# Reading substitutions in a minibinder for an ESAT-6-like protein

The starting design is a 94-residue minibinder that lays two helices along a largely helical target, an ESAT-6-like protein from an Anaerolineales bacterium. Every structure and binding outcome here comes from computation, with no experiment behind it.

Target sequence: MADLLEADYDILEQVSRRFSQQSDEIQQTLQNIRHRMDRLQNSWEGRGSKAFFAEMENEVVPAIHRLRHALDDAGTVTKKVAETLNQAEEEAGNSFQVV

Starting binder sequence: DKLEEIEEELEKIVENFKKLLKLTEKILDILKALKDFVKKKAKKSDSDDDLKDLIKKLDDISDKIEPAAGSAHKEIFDRIEKIAKIVKEDEKFQ

Co-folded model of the target and the binder:
């Protein structure tokens, strides 16, 4: 019924907002990590420092970027689900309960 | 004293990666709930081909997230711990 589809749309909007909230928290966490790396890079020398920054730049930061990209894709799919369900509702309701 | 400060910054980085692990678990839970929701709708709708394509995309996204999160979190913990030992060894010789 129209009320159930409206509740489904509200649920999908909440899911999309949760994905956006998680993306923001990941970005803030990455910024915190980069800030700590900058402080270390200015004050920490030696074998440990070189090994740490090599690992962070070559392995860790790229993995975080892949996580963010996949999360952005999840948000896009959530919006597409909502659009697909809404278009099906509009087509079903055009002769009956449009607008 | 300065090596202590470096260890504290490294510990803060470890705490941030612990947070990433928790966020990844929440993201996978949300994806599972979304997949279940879309599967339920696809069984009741004649538009099920479009919804089945979206379910496949959600599966692909889940498969990408689990390895990426594992690489970021486990390797970071192991490597930071190894580096912290090297820092302590350098302190003893200075």
């Amino acid at each position: 019924m129209a009320d159930l589809l409206e509740a489904d749309y509200d649920i999908l909007e909440q899911v999309s907002r949760r994905f956006s909230q998680q993306s923001d928290e990941i970005q803030q966490t990455l910024q915190n990590i980069r800030h700590r790396m900058d402080r270390l890079q200015n004050s920490w020398e030696g074998r440990g420092s070189k090994a740490f920054f090599a690992e962070m730049e070559n392995e860790v930061v790229p993995a975080i970027h892949r996580l963010r990209h996949a999360l952005d894709d999840a948000g896009t799919v959530t919006k597409k689900v909502a659009e697909t369900l809404n278009q099906a509702e509009e087509e079903a309701g055009n002769s009956f309960q449009v607008v | 004293d300065k090596l202590e400060e470096i260890e504290e910054e490294l510990e803060k980085i470890v705490e941030n990666f612990k947070k990433l692990l928790k966020l990844t678990e929440k993201i996978l839970d949300i994806l599972k709930a979304l997949k279940d929701f879309v599967k339920k709708k696809a069984k009741k709708s004649d538009s099920d081909d479009d919804l089945k394509d979206l379910i496949k995309k959600l599966d692909d996204i889940s498969d990408k997230i689990e390895p990426a999160a594992g690489s970021a979190h486990k390797e970071i913990f192991d490597r930071i711990e190894k580096i912290a030992k090297i820092v302590k060894e350098d302190e003893k010789f200075q």

The binder's first helix runs from the target's Trp44, past Ile33 and Phe19, to Asp8. Its second helix returns along the target's Val81, Ala70 and Val60. The interface is mostly nonpolar, with salt bridges to the target's Asp8, Arg36, Arg39 and Glu55.

Each mutant is built from and compared with the working design, the best one so far.

## F37W and E75D

What follows from enlarging a ring in the binder's first helix and shortening an acid in its second?

Prediction: The ranking is about the same. Trp37 keeps the phenylalanine's contacts with the target's Asp8, Leu12 and Leu85 and adds Ile11, to no evident benefit. Neither acid at binder position 75 makes steady contact.

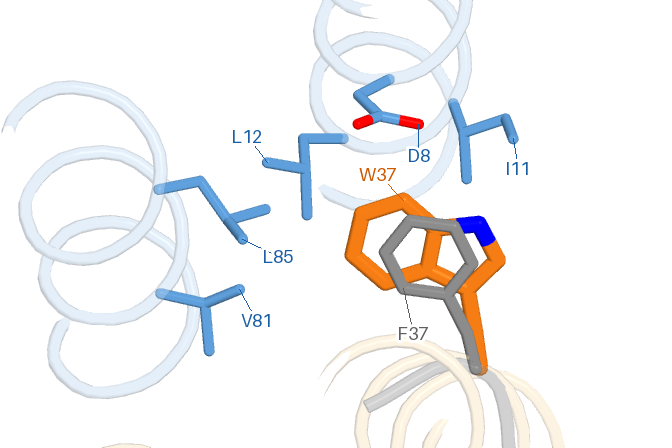
F37W beside the target's Asp8, Ile11, Leu12 and Leu85, with the old side chain gray, the new one orange and target residues blue. The close-ups each come from a single predicted structure, whose polar contacts are dashed; only those that persist from model to model count as bonds in the text.

## L58N

How does the binder fare with asparagine replacing this second-helix leucine?

Prediction: It ranks lower. Leu58 rests against the target's Val77, whereas Asn58 finds no lasting partner. A polar amide is probably a poor match for that nonpolar surface.

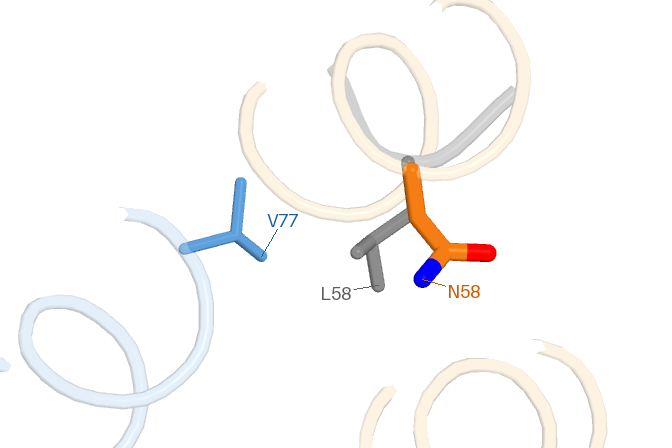
L58N with the target's Val77.

## I86V and D90S

What happens when two side chains shrink late in the binder's second helix?

Prediction: Affinity is expected to hold steady. Binder Ile86 only grazes the target's Gly48, and Asp90 has no steady contact, so little is at stake. Neither replacement engages the target.

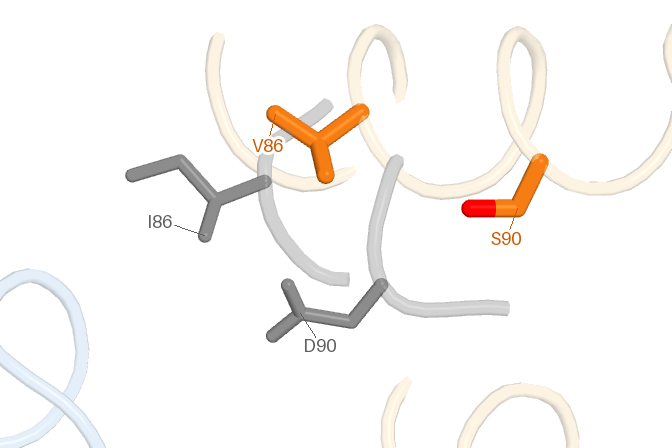
I86V and D90S, with the old binder overlaid on the new pose and no target residue near enough to draw.

## K41M

What is the effect of swapping this first-helix lysine for uncharged methionine?

Prediction: Predicted affinity is lower. Met41 still touches the target's Leu85 but gives up the lysine's packing and salt bridge with target Asp8. The lost charge pair is the likely cost.

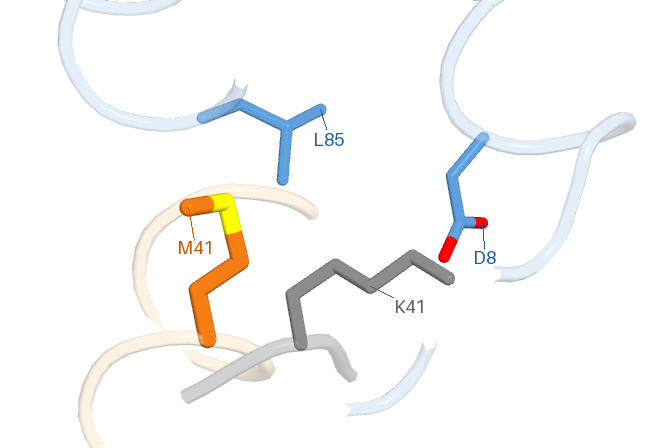
K41M with the target's Asp8 and Leu85.

## I30V and I61F

What if one isoleucine shrinks in the binder's first helix while another turns aromatic in its second?

Prediction: The mutant ranks far lower, and no reliable bound arrangement emerges. In the working design, Ile30 meets the target's Arg18 and Phe19, while Ile61 meets its Ala70, Asp73 and Ala74. A bulky ring might crowd the latter patch, but the two substitutions cannot be separated.

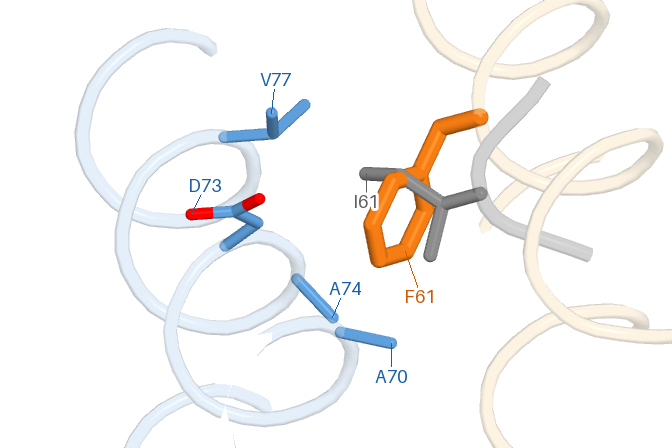
I61F with the target's Ala70, Asp73, Ala74 and Val77.

## I13V

What does removing one carbon from this first-helix side chain do?

Prediction: It ranks lower. Ile13 packs against the target's Arg36 and Phe52, while Val13 only brushes these and target Leu40 and Met56. The site seems to need isoleucine's nonpolar reach.

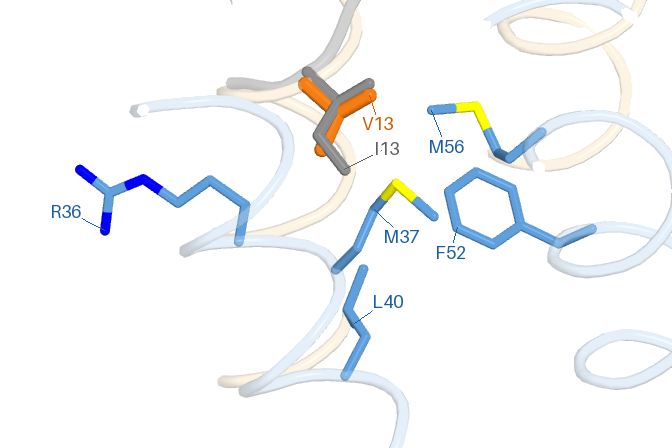
I13V among the target's Arg36, Leu40, Phe52 and Met56.

## I13Q and I30Y

How do glutamine and tyrosine compare with two isoleucines in the binder's first helix?

Prediction: Predicted affinity is lower. Gln13 hydrogen-bonds to the backbone of target Ile33, and Tyr30 to target Arg18. However, binder positions 10 and 13 both leave the target's Phe52, and binder Leu10 and Val87 leave its Trp44. The lost packing may outweigh the new bonds, though neither substitution is isolated.

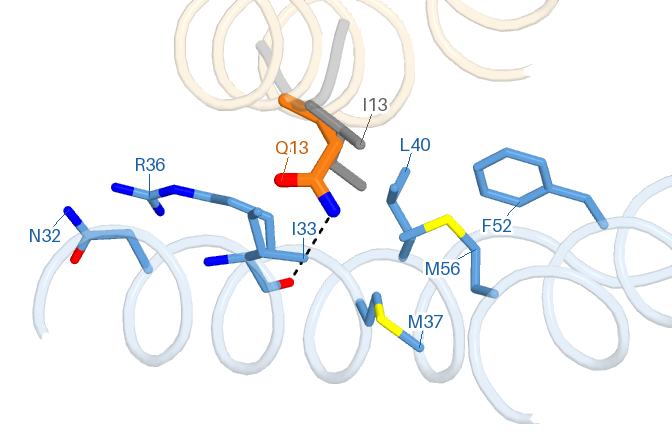
I13Q near the target's Ile33, Arg36 and Phe52.

## L31F and K41Q

What comes of adding a ring and trading lysine for an amide in the first helix?

Prediction: The pair ranks lower. Phe31 keeps the target's Phe19 and adds its Ala74, while Gln41 offers target Asp8 a hydrogen bond in place of a salt bridge. Together with K41M, this suggests that the charge matters, although Phe31 could also contribute.

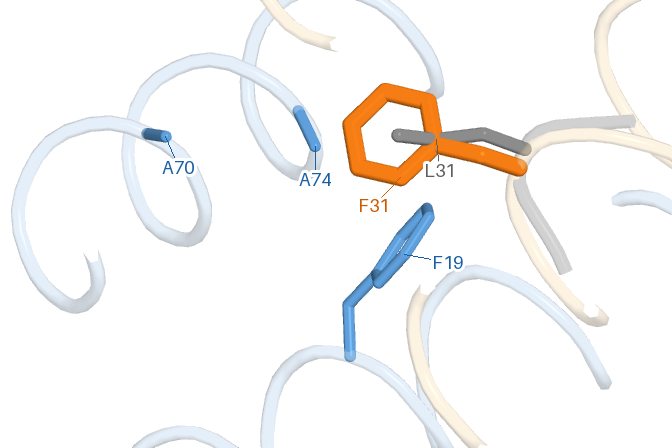
L31F with the target's Phe19, Ala70 and Ala74.

## D50L

How does leucine serve in place of an aspartate early in the second helix?

Prediction: The ranking hardly moves. Leu50 packs against the target's Thr84, which Asp50 only skims, but this peripheral contact appears to be worth little.

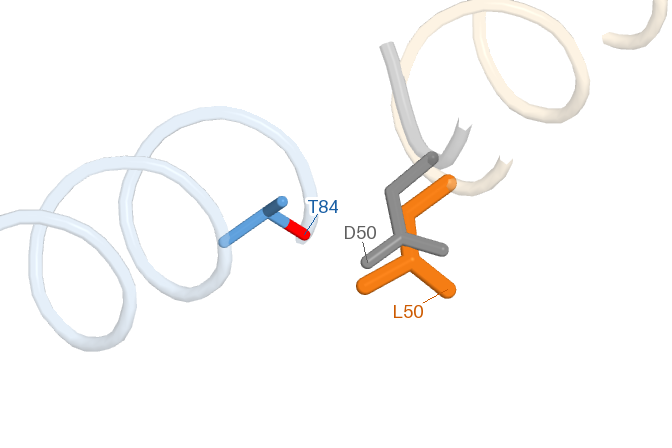
D50L with the target's Thr84.

## I30T

What happens when this first-helix isoleucine becomes a smaller residue bearing a hydroxyl?

Prediction: Predicted affinity is higher, and the mutant becomes the working design. Thr30 preserves packing on the target's Arg18 and Phe19 and adds a hydrogen bond to its Gln22. Threonine plausibly suits this partly polar site by supplying both a methyl and a hydroxyl in little space.

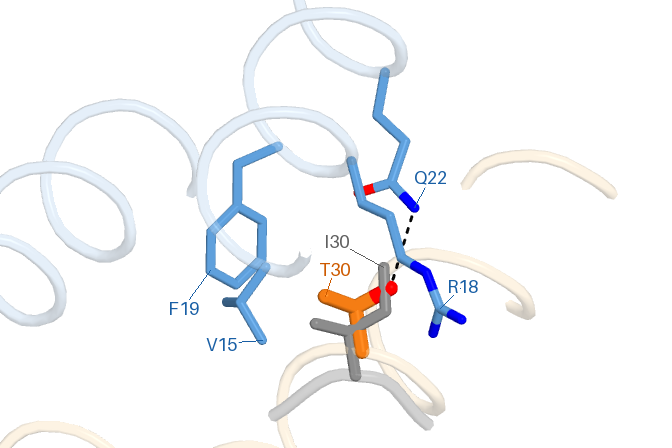
I30T with the target's Val15, Arg18, Phe19 and Gln22.

## I65V

What does trimming this second-helix isoleucine change?

Prediction: The mutant ranks about level with the working design. Val65 retains the target's Leu67 and lets go of its Ala70, a contact that seems dispensable.

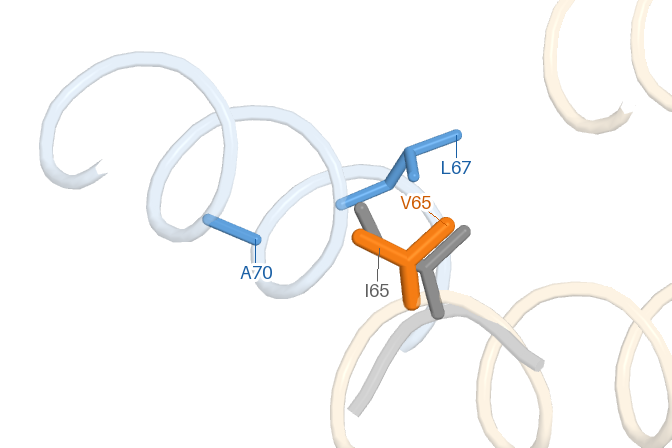
I65V with the target's Leu67 and Ala70.

## E75K

What is the result of reversing this charge in the second helix?

Prediction: Expected affinity is essentially unchanged. Glu75 only grazes the target's Glu59, and Lys75 forms no lasting contact, so the opposite charges never become a steady salt bridge.

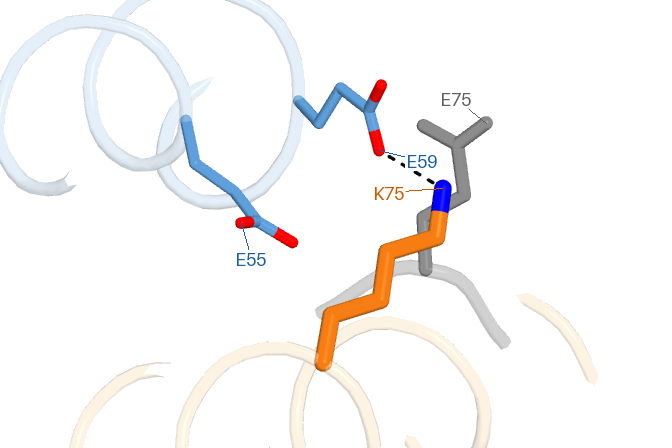
E75K near the target's Glu55 and Glu59, with the old binder overlaid on the new pose.

## K12M

How does the binder respond when this first-helix lysine becomes methionine?

Prediction: It ranks much as before. Met12 keeps the packing against target Arg36 and removes a close pairing of positive charges. That repulsion apparently costs little.

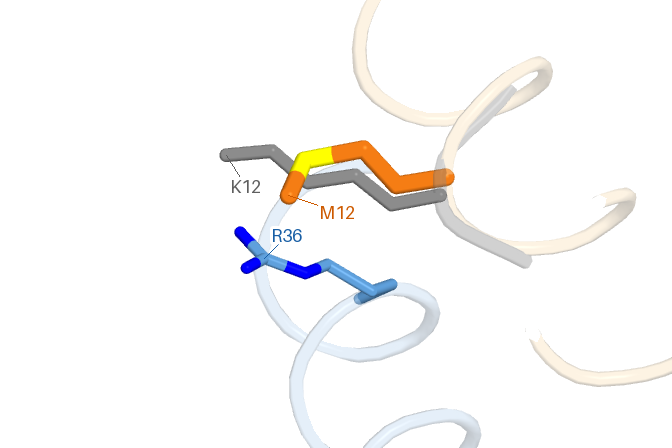
K12M with the target's Arg36.

## L20I and D50L

What if a first-helix leucine becomes its isomer while the second helix takes Leu50 again?

Prediction: There is no clear change in rank. Binder position 20 keeps the target's Ile26 and exchanges its Ile64 for Thr29, perhaps an even trade. Leu50 again meets target Thr84.

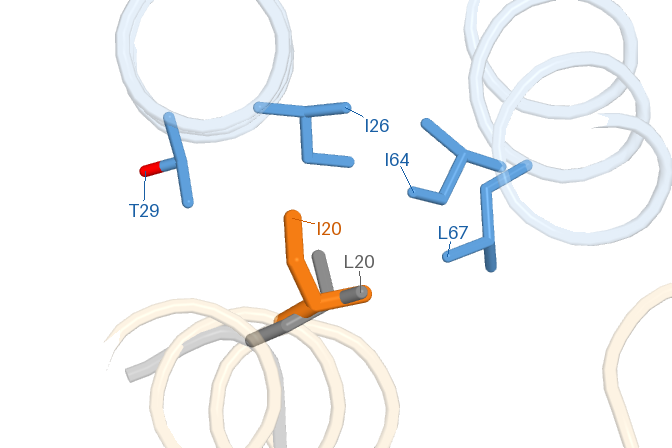
L20I with the target's Ile26, Thr29, Ile64 and Leu67.

## K12M and I61A

What follows when Met12 in the binder's first helix accompanies an alanine in its second?

Prediction: Predicted affinity is far lower. Ala61 touches only the target's Ala74, losing its Ala70 and Asp73. K12M alone is neutral, which points to I61A. Since the mutant containing I61F also ranks far lower, this patch may need a side chain close to isoleucine in size.

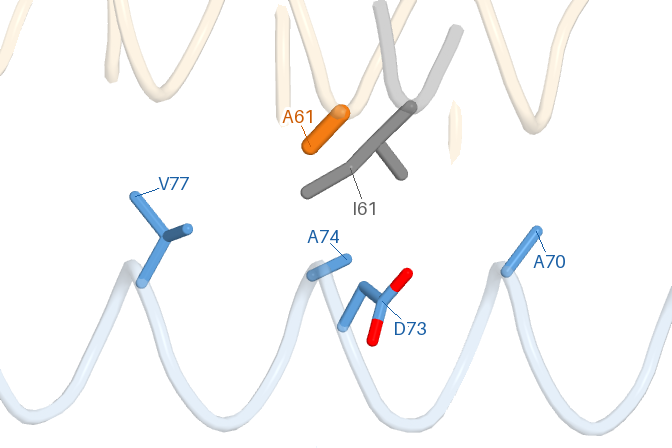
I61A with the target's Ala70, Asp73, Ala74 and Val77.

## I65V and R79M

How does the second helix fare with Val65 plus methionine in place of an arginine?

Prediction: The mutant ranks far higher and becomes the working design, carrying both substitutions forward. Arg79 forms a salt bridge with the target's Glu55. Met79 gives that up, keeps packing on target Glu55 and Val60, and reaches target Phe52 and Met56. Val65 now touches target Ala70 but not Leu67.

Because I65V alone is neutral, R79M is the likely driver, with a flexible nonpolar chain suiting this hydrophobic patch. Contacts also shift along the first helix, so the benefit may not be purely local.

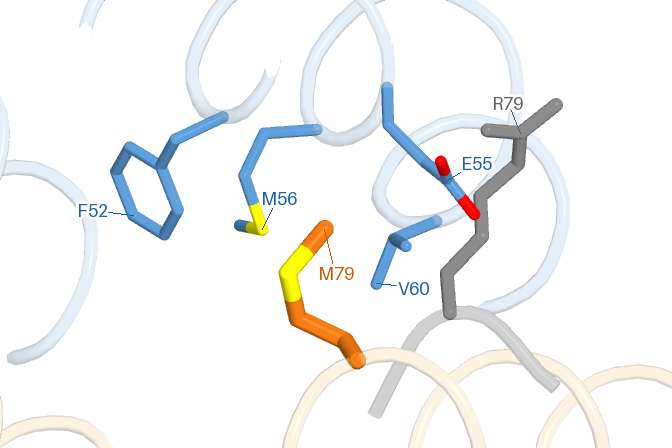
R79M with the target's Phe52, Glu55, Met56 and Val60, with the old binder overlaid on the new pose.

## K26G

What does deleting this first-helix side chain do?

Prediction: Modelled affinity stays about the same. Binder Lys26 makes only glancing contact with the target's Gln22, while Gly26 hydrogen-bonds to it through the backbone. Glycine's poor helix propensity might offset any gain.

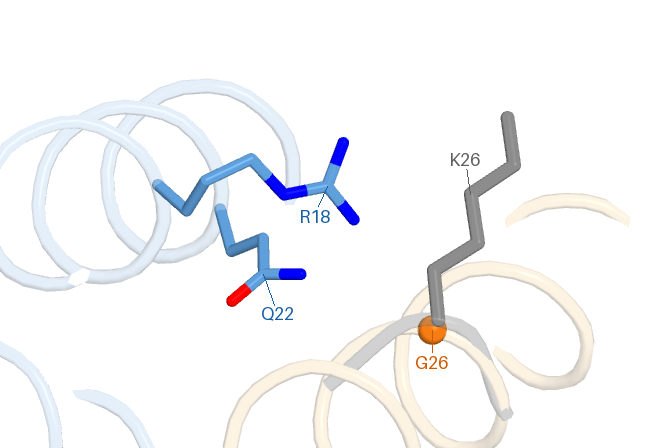
K26G with the target's Arg18 and Gln22.

## F17L and D49G

What happens when the first helix loses a ring and the second loses an acid?

Prediction: The two designs rank about equally. Leu17 keeps the target's Ile33 but loses its Met56 and Val60. Binder Ile13 and Leu20 regain target Phe52 and Ile64, respectively, which may compensate. Binder position 49 has no steady contact in either form.

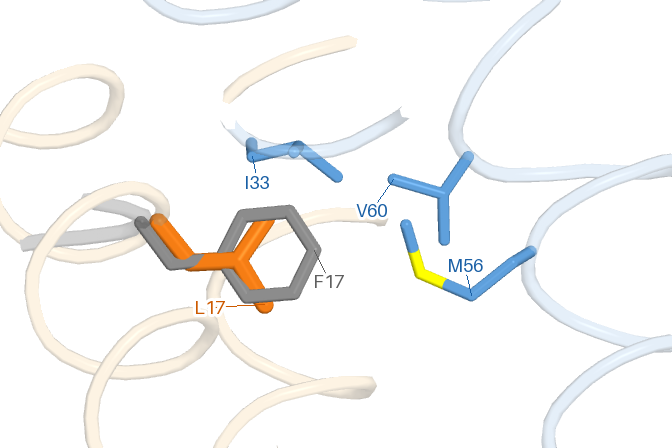
F17L with the target's Ile33, Met56 and Val60.

## The final design

The best design carries I30T, I65V and R79M. It ranks far higher than the start, and its interface is predicted with confidence.

Final binder sequence: DKLEEIEEELEKIVENFKKLLKLTEKILDTLKALKDFVKKKAKKSDSDDDLKDLIKKLDDISDKVEPAAGSAHKEIFDMIEKIAKIVKEDEKFQ

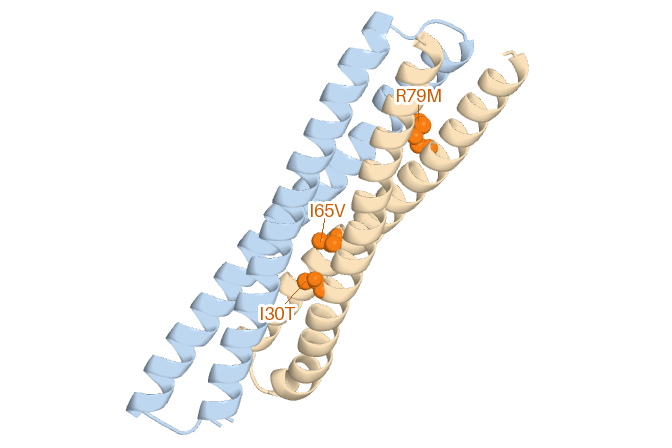
The final complex, with the target pale blue, the binder pale orange and the side chains that differ from the start as orange spheres.

## What this target wants

The predictions favor nonpolar packing along both binder helices: Ile13 by the target's Arg36, Leu58 by its Leu12 and Val81, Ile61 by its Ala74 and Val77, and Met79 against its Phe52, Met56 and Val60. Among polar interactions, they favor a compact Thr30 that hydrogen-bonds to target Gln22 and a positive Lys41 paired with target Asp8.

They disfavor shortening binder position 13, making 58 polar, neutralizing 41 and, on evidence from paired substitutions, greatly changing the size of 61. The substitutions tried at binder positions 12, 26, 50, 75, 86 and 90 make little predicted difference. A salt bridge is worth judging by its setting: the predictions favor keeping the one to target Asp8, but trading binder Arg79's for hydrophobic packing.